# Designing a minibinder against a plant E2 ubiquitin-conjugating enzyme

The target, an E2 ubiquitin-conjugating enzyme from flowering plants: MTSSSAAARKALSKIASNRLQKELVEWQVNPPAGFKHKVTDNLQRWVIEVTGAPGTLYANETYQLQVDFPEHYPMEAPQQVIFLHPAPLHPHIYSNGHICLDILYDSWSPAMTVSSICISILSMLSSSTVKQRPEDNDRYVKNCRNGRSPKETRWWFHDDKV

The starting binder, 70 residues long: QEEEEEEEEEKDLKEYRAELMRQLRILLREFMRTGSAEALRKLERYIKIFKNFIKYYAMIREEMEKRRQQ

Backbone model:
Amino acid sequence: MTSSSAAARKALSKIASNRLQKELVEWQVNPPAGFKHKVTDNLQRWVIEVTGAPGTLYANETYQLQVDFPEHYPMEAPQQVIFLHPAPLHPHIYSNGHICLDILYDSWSPAMTVSSICISILSMLSSSTVKQRPEDNDRYVKNCRNGRSPKETRWWFHDDKV
Amino acid sequence: QEEEEEEEEEKDLKEYRAELMRQLRILLREFMRTGSAEALRKLERYIKIFKNFIKYYAMIREEMEKRRQQ
């Protein structure tokens, strides 16, 4: 296990810290339905329990989502949004937990919140009619073990203009 | 109380903008010195951060104005 996943994370800016503290308070008072934030001392890393919606393929299933924040949040998207093992079986979720969802990357806006990310992910799960991995799962996961970043590899999968 | 919190937030936003501008100047100078692709990528990243800050600042100012009218 010598393949380090992390470049060193920079400390949160004061703006990022204040924003995340406000979001944390909102989660304590009115968490989005189907989600529980697991309390930690580390504001830069949230772990969120996700429960699949009734009437979907994921009903009564629970998963853990990890969100890592960059120094300049929310001017930048979260540094990583990833399912911890075991990841849900879904055409846009890779077996290593990586999520192909454009708001996490090119479509990020500072108006978005952790709650809006969570709701978008639940919507993505809820809309699926099949439980399967992406067609390129093995190639993608192999490329990640070879040291490619999630953003570089996601770029290949998301066939947008660069 | 609420006014003090708003004044502190406004101060924090102004300091953050100033720091972004310092970073942009440094990154521009480095790009102009080297012409490197890495220097350009760093500059482009901070330009995007600054553009998003302008949106964020507008959002915060709008929230402050709404609170004052209530």

The site on the target combines helical residues K14, I15, N18, R19 and K22 with loop residues S13, E71, H72, P74, M75, E76, S109, P110 and A111. The binder meets it with two helices. All complexes here are computer models, and all binding outcomes are predicted from them, not measured.

Each candidate is made from the best design so far and compared with it, and its replacements carry forward only if it comes out ahead. Replacements are always in the binder.

## Around target H72, I15 and K14

Problem: Binder Y46 hydrogen-bonds to and packs against target H72, while binder I49 lies against H72, M75 and E76. What do Y46W and I49V do?

Solution: Predicted affinity decreases, and the model finds no reliable placement for the binder. Tryptophan lacks tyrosine's hydroxyl and valine is shorter than isoleucine, so either could loosen the fit around H72.

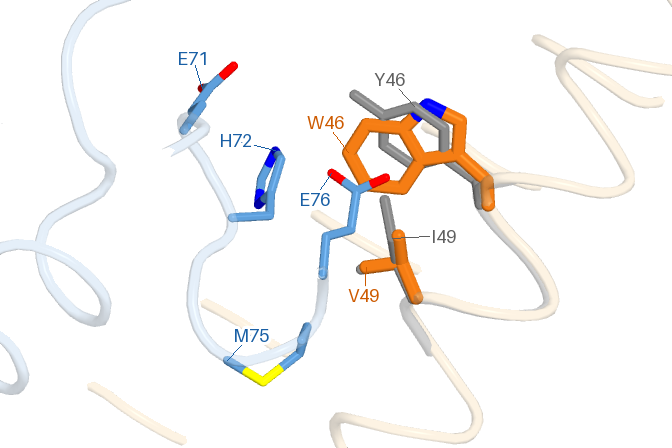
Y46W and I49V near target E71, H72, M75 and E76, with old side chains gray, new ones orange and target residues blue. In every panel, a dashed line is a polar contact in that particular model; the text goes by what most predictions agree on, which may be fewer bonds.

Problem: Binder L13 rests on target I15, and binder M64 has no lasting target contact. How does a candidate with L13M and M64I fare?

Solution: It comes out ahead in the prediction and becomes the best design so far. M13 still rests on I15, and I64 stays off the interface. Flexible methionine may fit I15 better, but the contacts do not explain the gain.

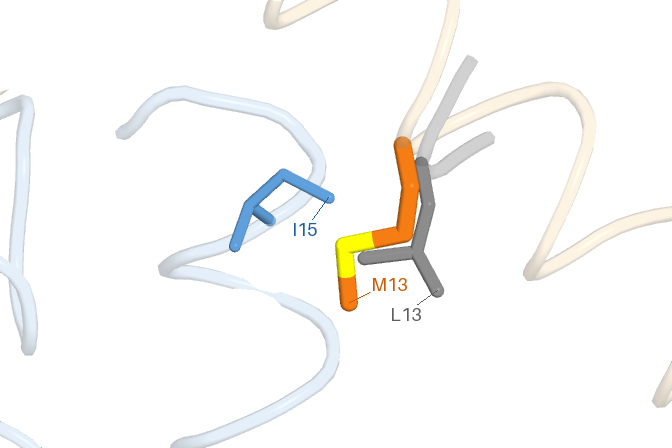
L13M beside target I15.

Problem: Binder D12 packs against target K14 and forms a salt bridge with it, while binder R45 bridges to target E76. What follows from D12S and R45N?

Solution: The candidate is much less likely to bind, by the model, and its position is uncertain. Both new side chains are neutral, so lost charge pairing is a plausible cause, though their effects cannot be separated.

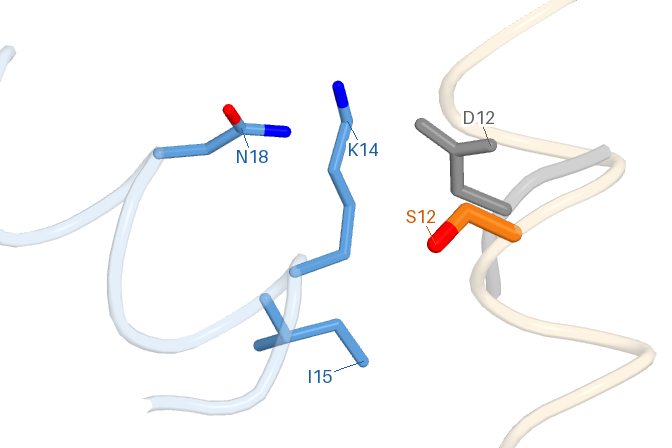
D12S with target K14, I15 and N18.

Problem: Binder Y16 lies against target S13, I15, H72 and M75, and like Y46 it hydrogen-bonds to H72. Binder K48 grazes target Y105 and D106, and binder M59 rests on A111. What about Y16F, Y46W, K48E and M59L?

Solution: The modelled interface deteriorates sharply, leaving no trustworthy pose. Both hydroxyls available to H72 are gone, which may matter, and E48 could also be repelled by target D106.

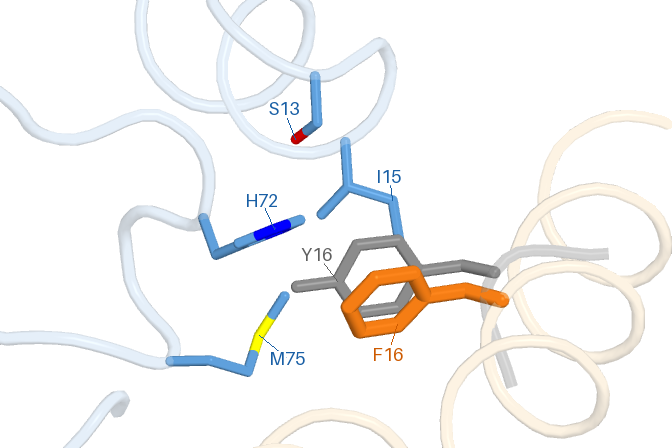
Y16F among target S13, I15, H72 and M75.

Problem: Binder L20 only brushes target H72, and binder K55 only brushes P110. How does the model respond to L20F and K55N?

Solution: Predicted affinity decreases greatly, and the binder has no dependable placement. Such light contacts explain little. Phenylalanine might crowd its neighbours, or asparagine, a poor helix former, might weaken helix 2.

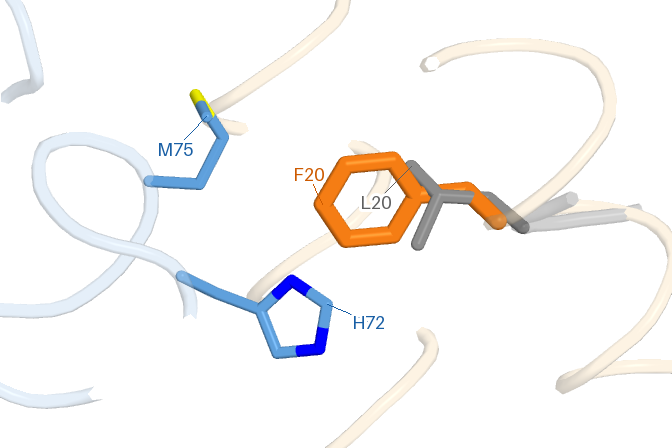
L20F near target H72 and M75, with the candidate overlaid on the earlier design.

Problem: Binder M13 covers target I15, and binder Y46 holds H72. Where do M13V and Y46N leave the design?

Solution: It falls far behind in the prediction, with no convincing pose. Both side chains shrink and may no longer reach their partners. Asparagine can hydrogen-bond, but offers no ring to lay against histidine.

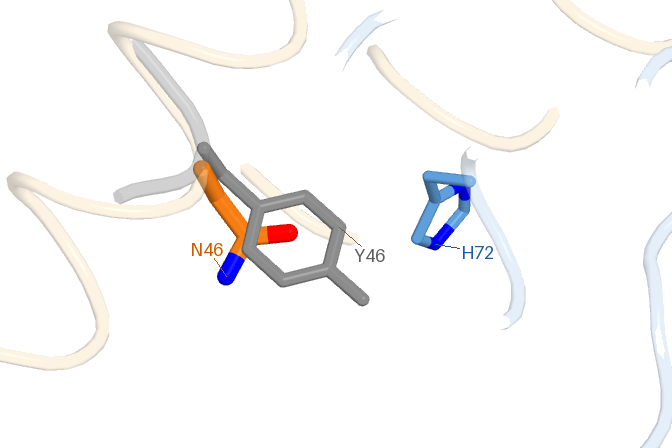
Y46N beside target H72.

## The M75 and P110 patch and the surrounding contacts

Problem: Binder E9 forms a salt bridge with target K22, and binder Y56 sits against target I15, P74, M75 and P110. What is the effect of E9Q and Y56H?

Solution: By the model, binding becomes much less likely, and the arrangement is unresolved. Histidine is smaller and more polar than tyrosine, probably a poor match for this nonpolar patch. The lost charge at position 9 is not tested separately.

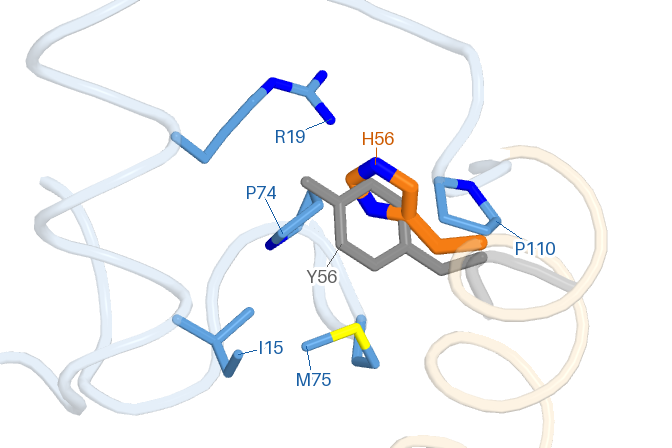
Y56H near target I15, R19, P74, M75 and P110, with the candidate overlaid on the earlier design.

Problem: Binder R45 pairs with target E76. Binder N52 hydrogen-bonds to the backbone of target M75 and packs against M75 and P110. What happens with R45K and N52S?

Solution: The modelled interface deteriorates greatly, and no pose is reliable. Serine may be too short to reach the backbone, while lysine keeps the charge but lacks arginine's broad hydrogen-bonding tip.

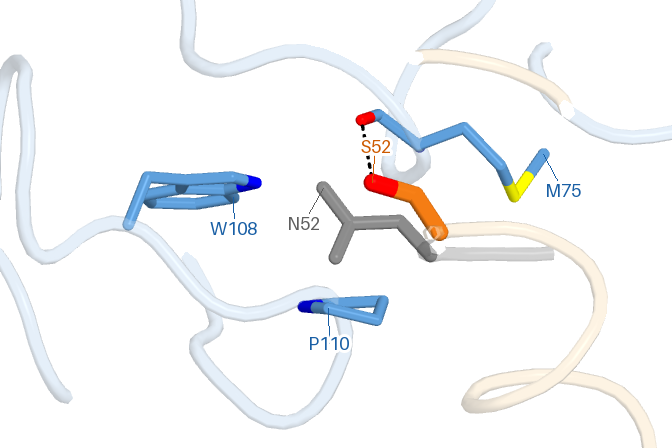
N52S with target M75, W108 and P110.

Problem: Binder E9 pairs with target K22, and binder Y46 with H72. How do E9S and Y46T compare?

Solution: Predicted affinity decreases. Neither S9 nor T46 keeps a stable target contact. Every candidate that replaces Y46 has fallen behind, suggesting that its ring and hydroxyl suit H72, although other replacements always accompany it.

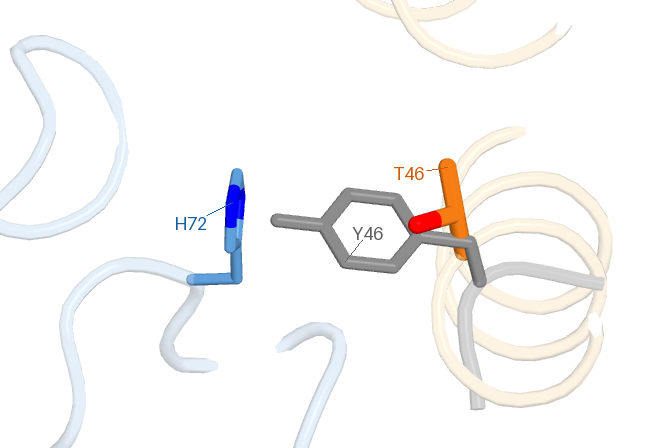
Y46T beside target H72.

Problem: Binder I26 and K42 make no lasting target contact, K55 skims target P110, and Y56 lies against I15, P74, M75 and P110. What comes of I26L, K42E, K55Y and Y56F?

Solution: Predicted affinity increases greatly, and all four replacements enter the best design so far. Y55 now packs on P110, F56 keeps the tyrosine's partners, and L26 and E42 stay off the interface. Aromatic rings fit well against proline, and phenylalanine covers a nonpolar patch without burying a hydroxyl. Both are plausible contributions, but no replacement is isolated.

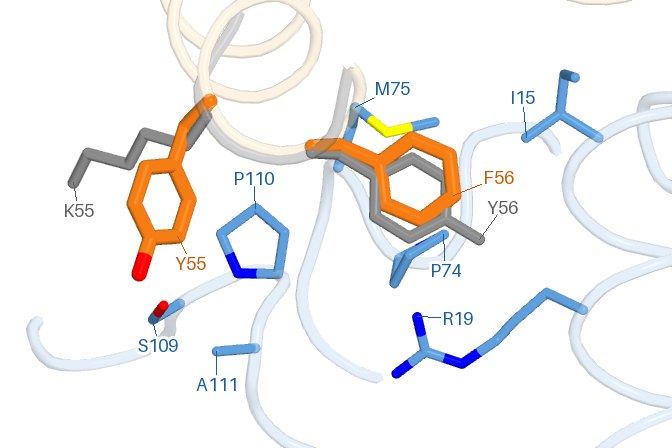
K55Y and Y56F with target I15, R19, P74, M75, S109, P110 and A111.

Problem: Binder E9 pairs with target K22, D12 engages K14 and N18, Y16 lies between I15 and H72, and F56 covers the patch around M75. What do E9K, D12P, Y16H and F56W bring?

Solution: The candidate comes out behind in the prediction. The binder adopts another pose, in which none of the new residues holds a steady contact. Proline may distort helix 1, lysine may repel K22, and tryptophan may be too bulky.

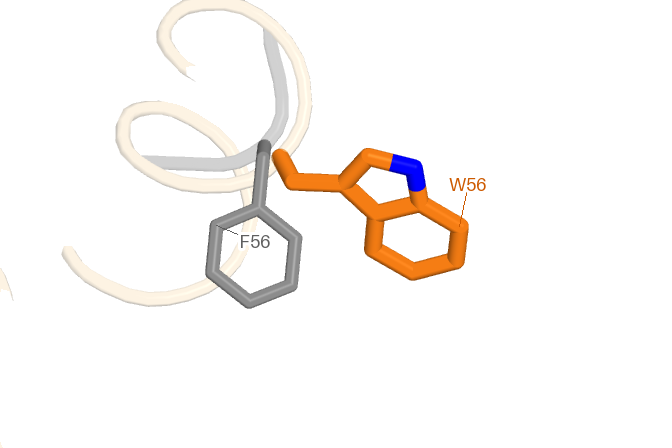
F56W with the two binders overlaid and no target residues drawn.

Problem: Binder Y16 hydrogen-bonds to target H72, R45 bridges to E76, and F53 and F56 both press on M75. How does the interface take Y16H, R45Q, F53M and F56Y?

Solution: The modelled interface deteriorates markedly, although the new residues all touch the target. H16 keeps the H72 hydrogen bond but no longer packs on S13 or H72. Q45 hydrogen-bonds to E76, and M53 stays on M75. Y56 leaves I15 and hydrogen-bonds to target R19. Elsewhere, binder Y57 reaches M75 and M59 loses P110. The new hydrogen bonds apparently cannot repay the lost packing and salt bridge.

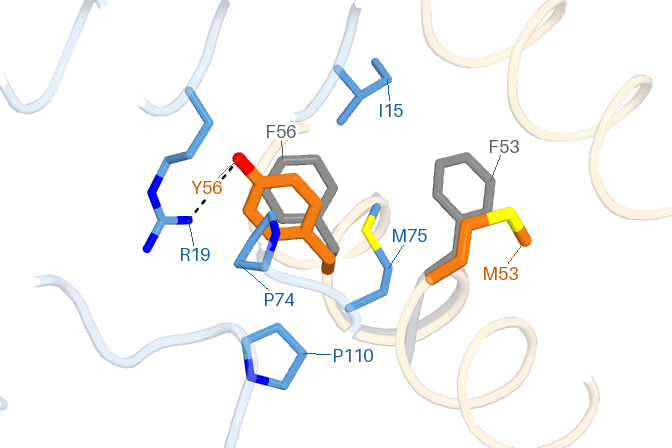
F53M and F56Y near target I15, R19, P74, M75 and P110.

## Helix 1 and the target's charged residues

Problem: Binder Y16 spans target S13, I15, H72 and M75, while binder L20 just reaches H72. What results from Y16M and L20Y?

Solution: The candidate is far less likely to bind, by the model. Y20 packs against H72 and hydrogen-bonds to it, but M16 retains only I15. Binder F53 gains contact with I15, and binder E8 loses its bridge to K14. A tyrosine one turn along seemingly cannot stand in for Y16, which ties the target's helix and loop together.

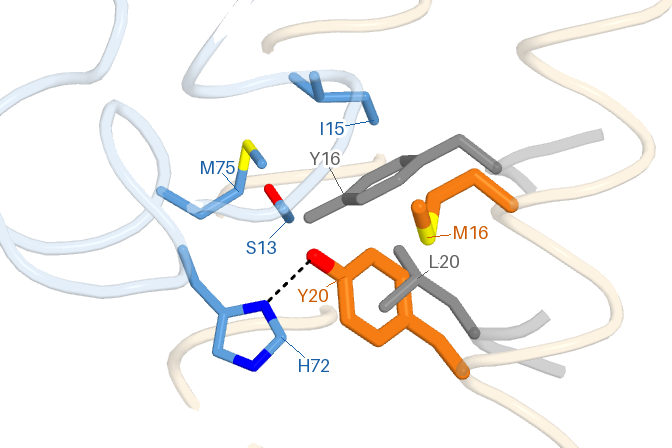
Y16M and L20Y with target S13, I15, H72 and M75.

Problem: Binder E8 and E9 form salt bridges with target K14 and K22, respectively. What do E8Q and E9F change?

Solution: Predicted affinity stays about level, so neither is kept. Q8 only grazes K14, F9 has no steady partner, and binder F53 picks up I15. These bridges probably contribute little, as is common where charges are exposed to water.

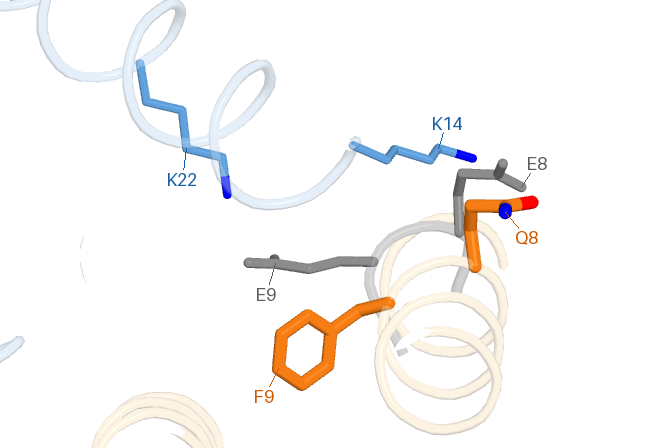
E8Q and E9F near target K14 and K22.

Problem: Binder E3 and L24 have no lasting target contact, while E8 and E9 pair with K14 and K22. What about E3A, E8Q, E9L and L24I?

Solution: The candidate roughly ties in the prediction and is set aside. Q8 brushes K14, and the other new residues stay clear. This suggests that earlier losses involving E9 owed more to the accompanying replacements than to the missing salt bridge.

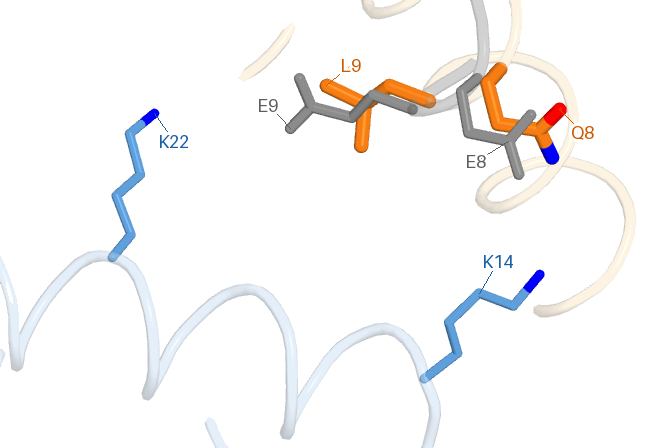
E8Q and E9L near target K14 and K22.

## Helix 2 along target M75 and E76

Problem: Binder E9 and R45 pair with target K22 and E76, L20 skims H72, and F53 rests on M75. How do E9R, L20A, R45D and F53L fare?

Solution: Predicted affinity decreases steeply. The pose changes, and none of the new residues keeps a stable contact. In the original pose, both charge reversals would set like charges together, and leucine would probably cover less of M75.

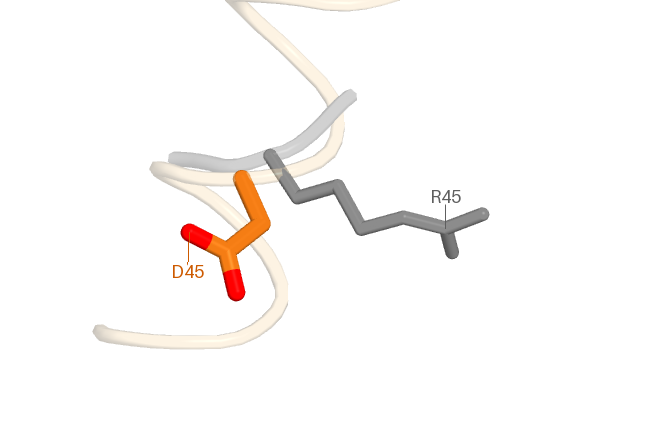
R45D with the two binders overlaid and no target residues drawn.

Problem: Binder L43 and E44 make no steady target contact, N52 hydrogen-bonds to the backbone of target M75, and Y55 lies on P110. What follows from L43H, E44M, N52R and Y55I?

Solution: The candidate lands far behind in the prediction, without a credible pose. Arginine may be too long where serine seemed too short, and isoleucine offers P110 no ring. Effects on the binder's own fold are also possible.

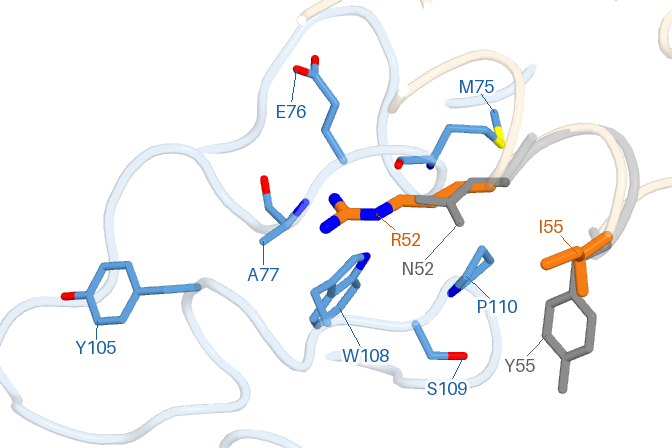
N52R and Y55I near target M75, E76, W108, S109 and P110, with the candidate overlaid on the earlier design.

## The interface as a whole

The best design overall carries L13M, I26L, K42E, K55Y, Y56F and M64I. It comes out far ahead of the start in the prediction, and its interface is modelled with confidence.

Its sequence: QEEEEEEEEEKDMKEYRAELMRQLRLLLREFMRTGSAEALRELERYIKIFKNFIYFYAMIREEIEKRRQQ

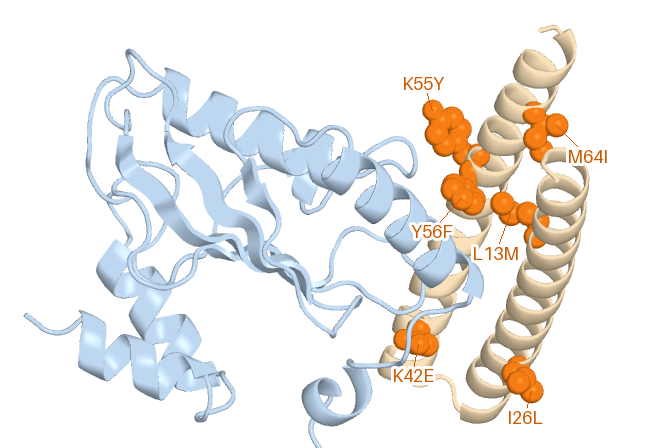
The whole final complex, with the target pale blue, the binder pale orange and side chains that differ from the start as orange spheres.

Because replacements always came in groups, preferences at single positions are inferences. The predictions favor nonpolar cover over target I15, P74, M75 and P110, supplied by binder M13, I49, F53, F56 and M59, with an aromatic ring at position 55 against P110. They also favor precisely placed polar groups: tyrosines at 16 and 46 for target H72, asparagine at 52 for the M75 backbone, aspartate at 12 for K14 and N18, and arginine at 45 for E76.

Binder positions 8 and 9 appear to tolerate neutral side chains. The predictions argue against shrinking the central side chains, placing histidine or tryptophan at 56, putting proline in helix 1, facing target charges with like charges, and trading broad packing for an extra hydrogen bond.